Changing an antibody Fv against an Mth938-like domain-containing protein

The target is a bacterial Mth938-like domain-containing protein: MRPGPETGPAACYGGLMHIDSYEFGHIVIDGKSYRQDLLIWPGRILSDWWRAEGHLLQIVDVYEALAANPQVLVVGMGQPGRMQVDPALAAHLKDQGVELIALPTREACQFINRLEGKRRLAAALHLTC

The starting Fv, numbered sequentially along each chain: VH: QVQLVQSGAEVKKPGESVKVSCKASGYTSTYYFIHWVRQAPGQGLEWMGWIRFSAGFTQYNEKFKGRVTITADKSTSTAYMELSSLRSEDTAVYYCARQTKSGNYWGQGTTVTVSS VL: DIQMTQSPSSLSASVGDRVTITCKASQNIYDSLAWYQQKPGKAPKLLISSASTLQSGVPSRFSGSGSGTDFTLTISSLQPEDFATYFCQQLDKTPFTFGQGTKVEIK

Modelled complex:
């Protein structure tokens, strides 16, 4: 978006997350390396995050992220995308007006970067199979 | 350094209940699960259930549903497992374990003996 | 429930031997498998997480492999302190079931 000639500087979106790179089992976010699954919400990356069931994302797994009132939850389903979203979680998100975007993790990371600064975002990222 | 310290050994009669405590110390995170696992003499390990400590969510092995209750007290950093309607086959060592990104931390175990 | 079947139930081996223990899941558990070592009177000790990730402080002679339903724990050169019982556990779906255990004994 180009600023008009009469607009002042756009507000700075300080503290926004940027995913620098992703490969199988390894993600770099704002210059920091992570090798375990992540739960992310505005202002926080939880790197000691482990789901109750290894390949099912449930409400219990994302409780803190949802308490931050995101507009969208981006789910990285692993590569090639075998983690599933619990139907109960999907129904809960719909009821709360939270958009669910579930993609294989490489694609999820690209989507997150496109949304940065535009939407109040939470993410749950499975980094492996 | 995370440590899990469990309450002492218990001797019970059939039909009674036992409540085992598991106090965590040295941790700084509010996101973790406490699991309860038991081991009968000379036997393998059996998962009983978990609690999401800070959020209070629980899930139980259906084998124990109706007899096991897992709770937590945030103010003392202590989880509890209560097993009711005890039978002789409930004689076992009961462990609590904390799941973290760097591995699992196990309590020292609590021996529960159920005998008439 | 996901059944975890370990083989063998016990084995006898000499110091320096290569030891292989297998664990089979009744359904796909991806890489959601842990290996534990347990010595008498002690709590289990985690050796391997996520099928193949060696835990900090665990000797490099221990390794894990496999995915899906078939998993292997290998001790490349058995040492005196390795005589113990070994368990696998699946962590994909509750209840988080364990294998029956494999007792490794000195020959």
């Amino acid at each position: 978006m180009r600023p008009g000639p009469e607009t002042g500087p756009a507000a700075c979106y300080g503290g926004l997350m940027h995913i620098d790179s992703y490969e199988f089992g390894h993600i770099v976010i704002d210059g920091k390396s992570y090798r375990q699954d992540l739960l992310i919400w505005p202002g926080r990356i939880l790197s000691d995050w482990w789901r109750a069931e290894g390949h099912l994302l449930q409400i219990v797994d994302v409780y803190e992220a949802l308490a931050a009132n995101p507009q969208v939850l981006v789910v990285g389903m692993g590569q090639p995308g075998r983690m599933q979203v619990d139907p109960a979680l999907a129904a809960h998100l719909k009821d709360q007006g939270v958009e669910l975007i579930a993609l294989p993790t490489r694609e999820a990371c690209q989507f997150i970067n496109r949304l940065e600064g535009k939407r109040r975002l939470a993410a749950a990222l499975h980094l492996t199979c | 350094q995370v440590q899990l310290v469990q309450s002492g050994a218990e001797v019970k009669k059939p039909g009674e209940s036992v409540k085992v405590s598991c106090k965590a110390s040295g941790y700084t995170s509010t996101y973790y699960f406490i699991h309860w696992v038991r081991q009968a003499p000379g036997q393998g390990l059996e998962w009983m259930g978990w609690i999401r400590f800070s959020a209070g969510f629980t899930q139980y092995n259906e084998k124990f549903k109706g007899r096991v209750t897992i709770t937590a007290d945030k103010s003392t950093s202590t989880a509890y497992m209560e097993l009711s309607s005890l039978r002789s086959e409930d004689t076992a060592v009961y462990y609590c374990a904390r799941q973290t990104k760097s591995g699992n931390y196990w309590g020292q175990g609590t021996t529960v003996t159920v005998s008439s | 429930d996901i059944q975890m079947t370990q083989s063998p139930s016990s084995l006898s081996a000499s110091v320096g031997d290569r030891v292989t223990i297998t664990c089979k899941a009744s359904q796909n558990i991806y890489d959601s498998l842990a290996w534990y070592q347990q010595k008498p009177g002690k709590a289990p000790k985690l050796l391997i997480s996520s099928a193949s990730t060696l835990q900090s402080g665990v000797p490099s002679r221990f390794s894990g492999s496999g995915s899906g339903t078939d998993f292997t724990l290998t001790i490349s050169s058995l040492q005196p302190e390795d005589f113990a019982t070994y368990f696998c556990q699946q962590l994909d779906k509750t209840p988080f079931t364990f294998g029956q255990g494999t007792k490794v004994e000195i020959k």

All structures and binding changes here are predictions of a computational model, not observations.

Problem. Does predicted binding to the target get worse or better with light-chain D92N?

Solution. Worse, so the starting design remains the parent. In CDR-L3, Asp92 hydrogen-bonds to target His55 and pairs backbone to backbone with target Gly54. Asparagine has nearly the same shape but no charge, which suggests that the carboxylate matters beside the histidine. The variant cannot be placed reliably, so its contacts are unknown.

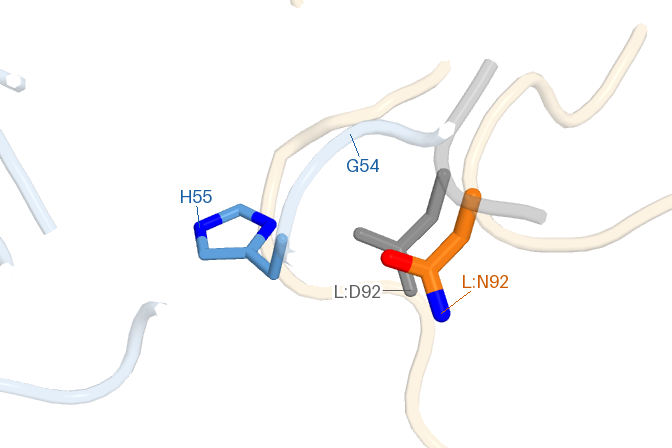
Light-chain D92N beside target Gly54 and His55, with the old side chain gray, the new one orange and target residues blue. Dashes in these pictures mark polar contacts in a single prediction; the discussion ignores those that don't recur across predictions.

Problem. Is complex formation favoured or disfavoured by heavy-chain K101R together with light-chain F96Y?

Solution. Favoured, the model predicts, and this variant becomes the parent. In CDR-H3, Lys101 lies against target Gln36 and Asp48. Arginine keeps both contacts and adds packing on target Trp50 and a salt bridge to target Asp37, though it nears the like charge of target Arg51. In CDR-L3, Phe96 rests on target Glu53, whereas tyrosine hydrogen-bonds to the target's Ala52 backbone. The new polar contacts plausibly outweigh small losses at light-chain Tyr30 and Thr94, but neither change can be credited alone.

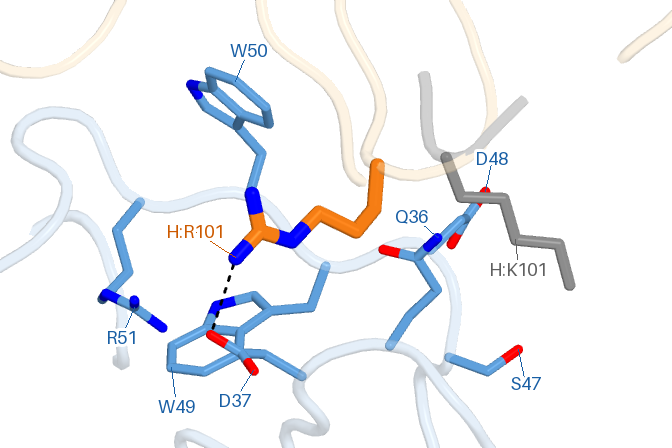
Heavy-chain K101R among target Gln36, Asp37, Asp48, Trp50 and Arg51.

Problem. What happens to affinity when heavy-chain F57E is introduced?

Solution. Predicted affinity falls sharply, and the parent stays. Phe57, in CDR-H2, covers Val60 and Tyr63 on a target helix. The variant has no dependable pose, but trading an aromatic ring for a charge probably suits this hydrophobic patch poorly.

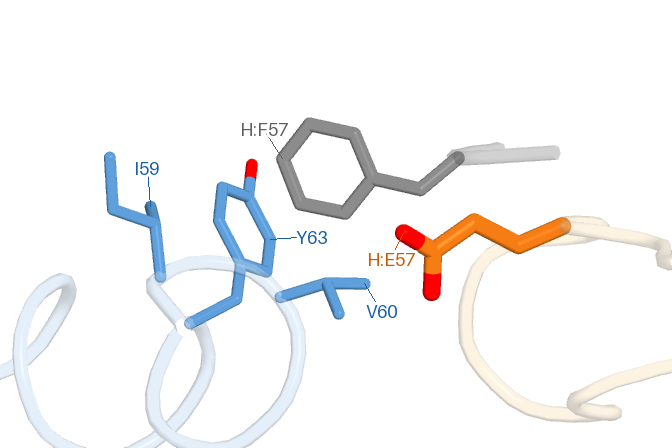
Heavy-chain F57E beside target Ile59, Val60 and Tyr63.

Problem. Would the light-chain Y30Q variant be preferred over the parent for engaging the target?

Solution. No, the parent is predicted to bind far better and is kept. Tyr30, in CDR-L1, lies against target His55. Flexible glutamine presumably cannot replace that broad, flat surface, although the model leaves the variant's position uncertain.

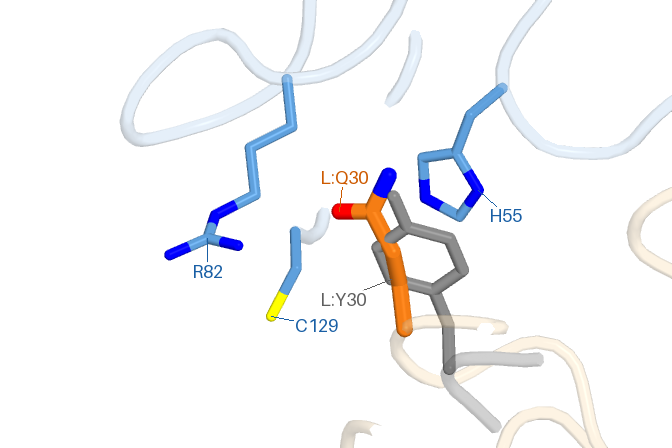
Light-chain Y30Q near target His55, Arg82 and Cys129.

Problem. Is the variant with light-chain D92I and T94H a stronger binder than the parent?

Solution. No, it is predicted to be much weaker and is dropped. Isoleucine cannot make Asp92's side-chain hydrogen bond to target His55. Histidine adds bulk where Thr94 only grazes target Ala52 and Glu53. Losing the aspartate again probably hurts, but with two changes and no reliable pose, the cost cannot be divided.

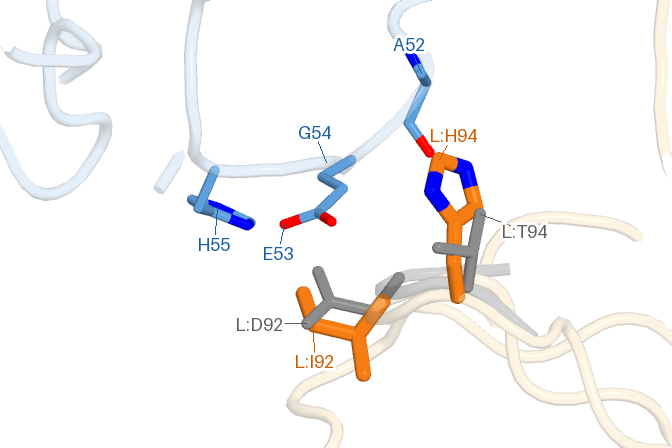
Light-chain D92I and T94H, laid onto the parent's pose, beside target Ala52, Glu53, Gly54 and His55.

Problem. Does binding get worse or better with heavy-chain W50L and R101Y?

Solution. Much worse, by prediction, so the parent stands. Heavy-chain Trp50, in CDR-H2, spans target Ala52 and Val60, and leucine offers less surface for the job. Tyrosine cannot keep Arg101's salt bridge to target Asp37. Either loss could be responsible, and no trustworthy pose emerges to distinguish them.

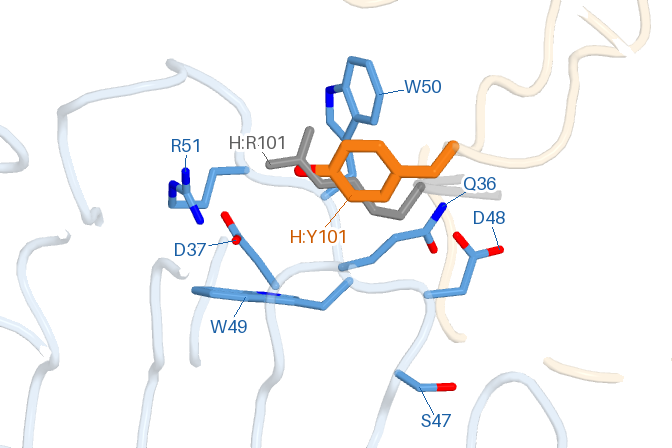
Heavy-chain R101Y among target Gln36, Asp37, Asp48, Trp50 and Arg51.

Problem. Is complex formation favoured or disfavoured by light-chain Y96R?

Solution. Strongly favoured in the model, and this variant becomes the parent. Tyr96 hydrogen-bonds to the target backbone at Ala52, while arginine reaches it at both Arg51 and Ala52. A long side chain with several donors probably suits the carbonyls of this loop.

Contacts elsewhere may contribute too. Heavy-chain Tyr32 now packs on target Leu46 and bonds to the target's Ser47 backbone, and heavy-chain Arg101 no longer sits close to target Arg51. Some packing on target Trp50 is lost.

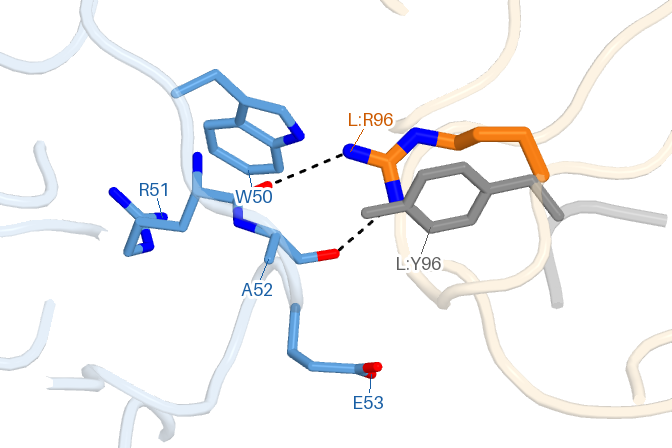
Light-chain Y96R beside target Trp50, Arg51, Ala52 and Glu53.

Problem. What happens to affinity when heavy-chain F57D is introduced?

Solution. Predicted affinity falls, and the change is not kept. In this parent Phe57 covers target Ile59, Val60 and Tyr63, but aspartate only brushes Val60. Heavy-chain Tyr31 also trades target Trp41 and Arg44 for target Trp49 and Trp50. As with glutamate, the likely cost is lost hydrophobic cover on the helix.

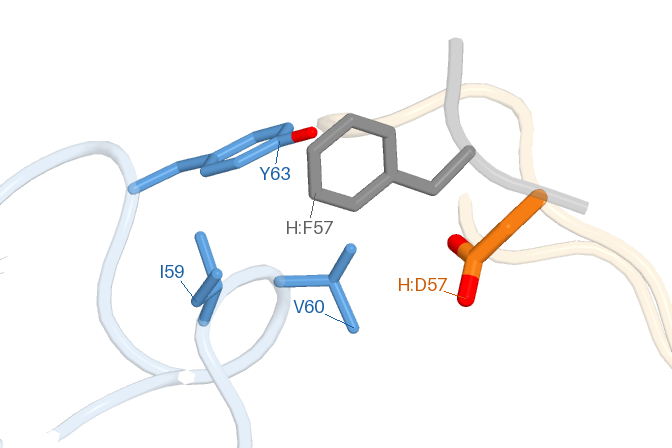
Heavy-chain F57D beside target Ile59, Val60 and Tyr63.

Problem. Would a variant combining heavy-chain F57D with light-chain S32Y be preferred over the parent?

Solution. No, the parent is expected to bind far better and stays. Of Phe57's three partners, Asp57 keeps only target Val60. In CDR-L1, Ser32 scarcely meets target Trp50, whereas tyrosine hydrogen-bonds to target Arg51 and packs on target Gly54 and His55. Yet the pair fares worse than F57D alone, so tyrosine seems to add a cost in this setting that its contacts do not explain.

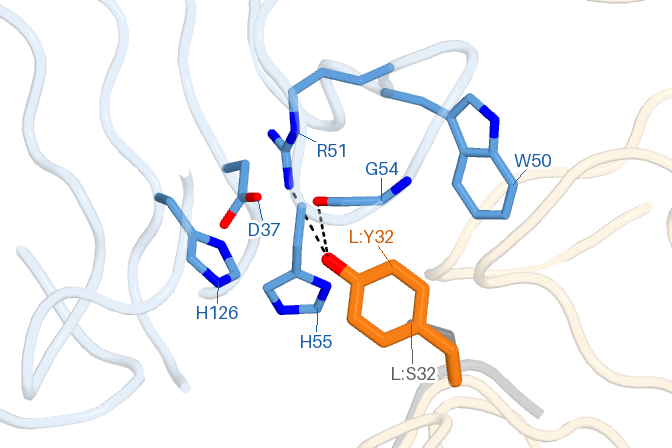
Light-chain S32Y near target Trp50, Arg51, Gly54 and His55.

Problem. Is the light-chain T53S variant a stronger binder than the parent?

Solution. No, the two are predicted to be about equivalent, and the parent is retained. Neither threonine nor serine at this CDR-L2 position makes lasting contact with the target, so removing a methyl group probably matters little.

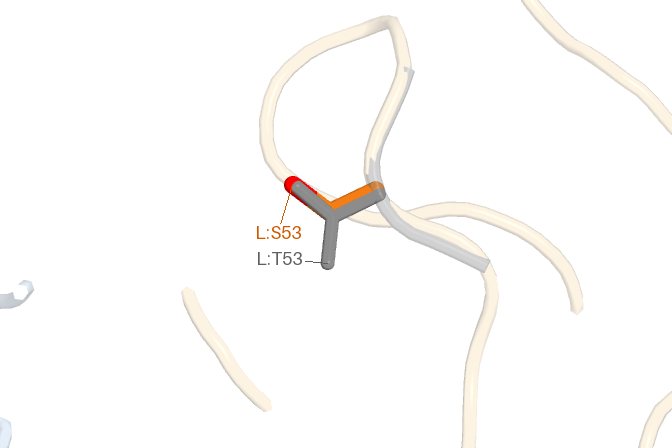
Light-chain T53S, with no target residue close enough to be drawn.

Problem. Does binding get worse or better with heavy-chain R52T?

Solution. Worse, the model predicts, so Arg52 stays. From CDR-H2 it packs on target Val60, hydrogen-bonds to that residue's backbone and forms a salt bridge with target Glu64. Short, neutral threonine just skims Val60. A new salt bridge between heavy-chain Arg98 and target Asp48 apparently does not compensate.

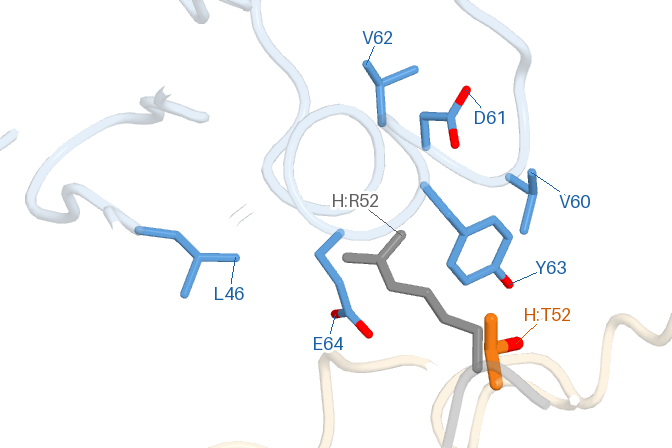
Heavy-chain R52T near target Val60, Asp61, Tyr63 and Glu64.

Problem. Is complex formation favoured or disfavoured by heavy-chain T28S with A55S?

Solution. Disfavoured, by prediction, and neither change is kept. Thr28, in CDR-H1, has no stable target contact, and serine only grazes target Glu6. In CDR-H2, Ser55 packs on target Tyr63 just as alanine does. The pose shifts, however: heavy-chain Tyr32 loses target Leu46 and Ser47, and heavy-chain Arg52 loses its bond to the target's Val60 backbone. These losses may outweigh the polar contacts gained elsewhere.

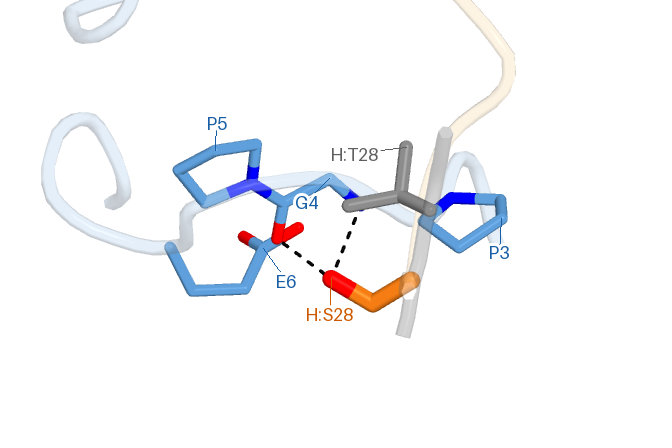
Heavy-chain T28S near target Pro3, Gly4, Pro5 and Glu6.

Problem. What happens to affinity when heavy-chain A55S is introduced alone?

Solution. Predicted affinity falls steeply, and the parent stays. Serine still meets target Tyr63, but the same heavy-chain Tyr32 and Arg52 contacts disappear, so A55S is enough to cause those losses. A hydroxyl may fit poorly where a methyl group rests against the ring. The contacts do not show why adding T28S softens the penalty.

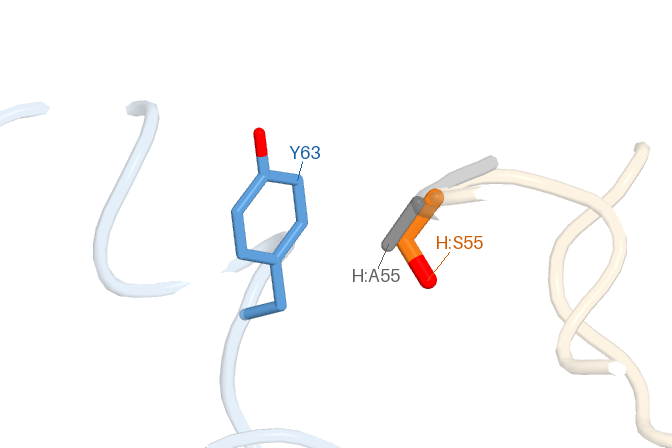
Heavy-chain A55S beside target Tyr63.

Problem. Would the variant with heavy-chain Y31W and S54N be preferred over the parent?

Solution. No, the parent is predicted to bind better and is kept. In CDR-H1, Tyr31 packs on target Trp41, Arg44, Leu46 and Glu64. Tryptophan keeps the last two but exchanges the others for target Trp49 and Asp61. In CDR-H2, Ser54 touches target Tyr63 and hydrogen-bonds to target Glu64, while asparagine holds neither. Heavy-chain Tyr32 again loses its grip. Either larger side chain could be disturbing the fit.

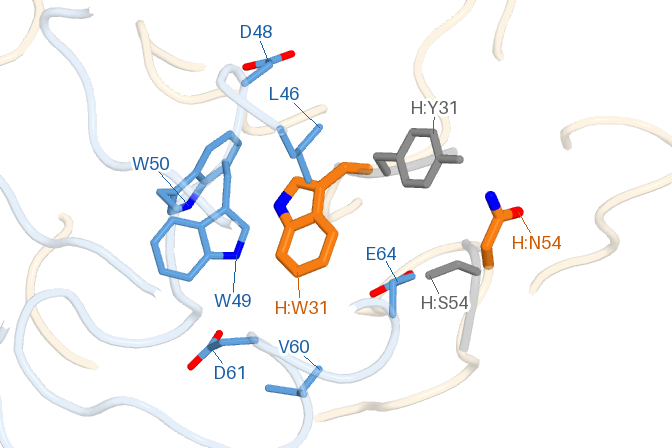
Heavy-chain Y31W and S54N near target Leu46, Trp49, Asp61 and Glu64.

Problem. Is the heavy-chain Q99F variant a stronger binder than the parent?

Solution. No, predicted binding is about the same, and the parent stands. Gln99, in CDR-H3, has no persistent target contact in this parent, and phenylalanine only brushes target Trp50. The ring presumably buries too little surface to help.

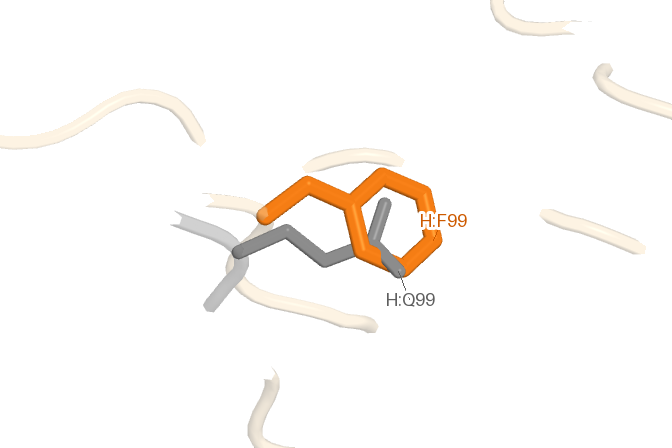
Heavy-chain Q99F, with no target residue close enough to be drawn.

The best design carries heavy-chain K101R and light-chain F96R, the latter reached by way of tyrosine. It has a confidently modelled interface and is predicted to bind far better than the start: VH: QVQLVQSGAEVKKPGESVKVSCKASGYTSTYYFIHWVRQAPGQGLEWMGWIRFSAGFTQYNEKFKGRVTITADKSTSTAYMELSSLRSEDTAVYYCARQTRSGNYWGQGTTVTVSS VL: DIQMTQSPSSLSASVGDRVTITCKASQNIYDSLAWYQQKPGKAPKLLISSASTLQSGVPSRFSGSGSGTDFTLTISSLQPEDFATYFCQQLDKTPRTFGQGTKVEIK

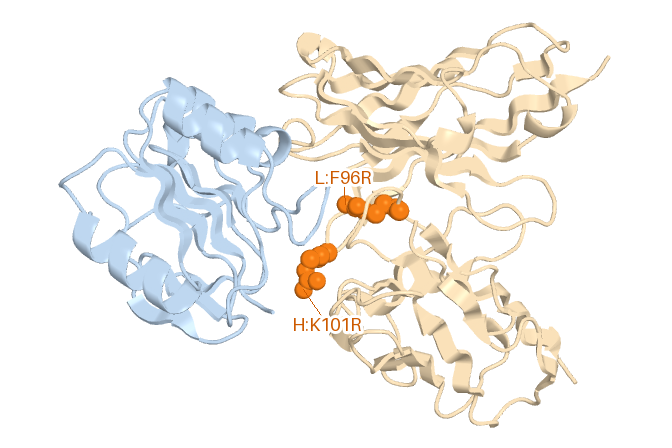
The whole final complex, with the target pale blue, the binder pale orange and the side chains that differ from the start as orange spheres.

Along the target loop from Trp50 to His55, the predictions favour a long hydrogen-bond donor, arginine, at light-chain 96 for the Arg51 and Ala52 backbone. They also favour aspartate at light-chain 92 and an aromatic ring at light-chain 30, both meeting target His55. Heavy-chain Arg101 packs on target Trp50, though its benefit is never tested alone.

On the target helix from Ile59 to Glu64, they favour an aromatic ring at heavy-chain 57, small nonpolar alanine at heavy-chain 55 against Tyr63, and arginine at heavy-chain 52 for Val60 and Glu64. Heavy-chain Trp50 and Ser54 also meet this helix, and heavy-chain Tyr31 and Tyr32 cover target Leu46, with support only from paired changes or modelled contacts.

The predictions argue against acids at heavy-chain 57, a hydroxyl at heavy-chain 55, shortening heavy-chain Arg52, neutralising light-chain Asp92 or removing the ring of light-chain Tyr30. They show no gain from the changes tried at light-chain 53 and heavy-chain 99, where the binder scarcely reaches the target.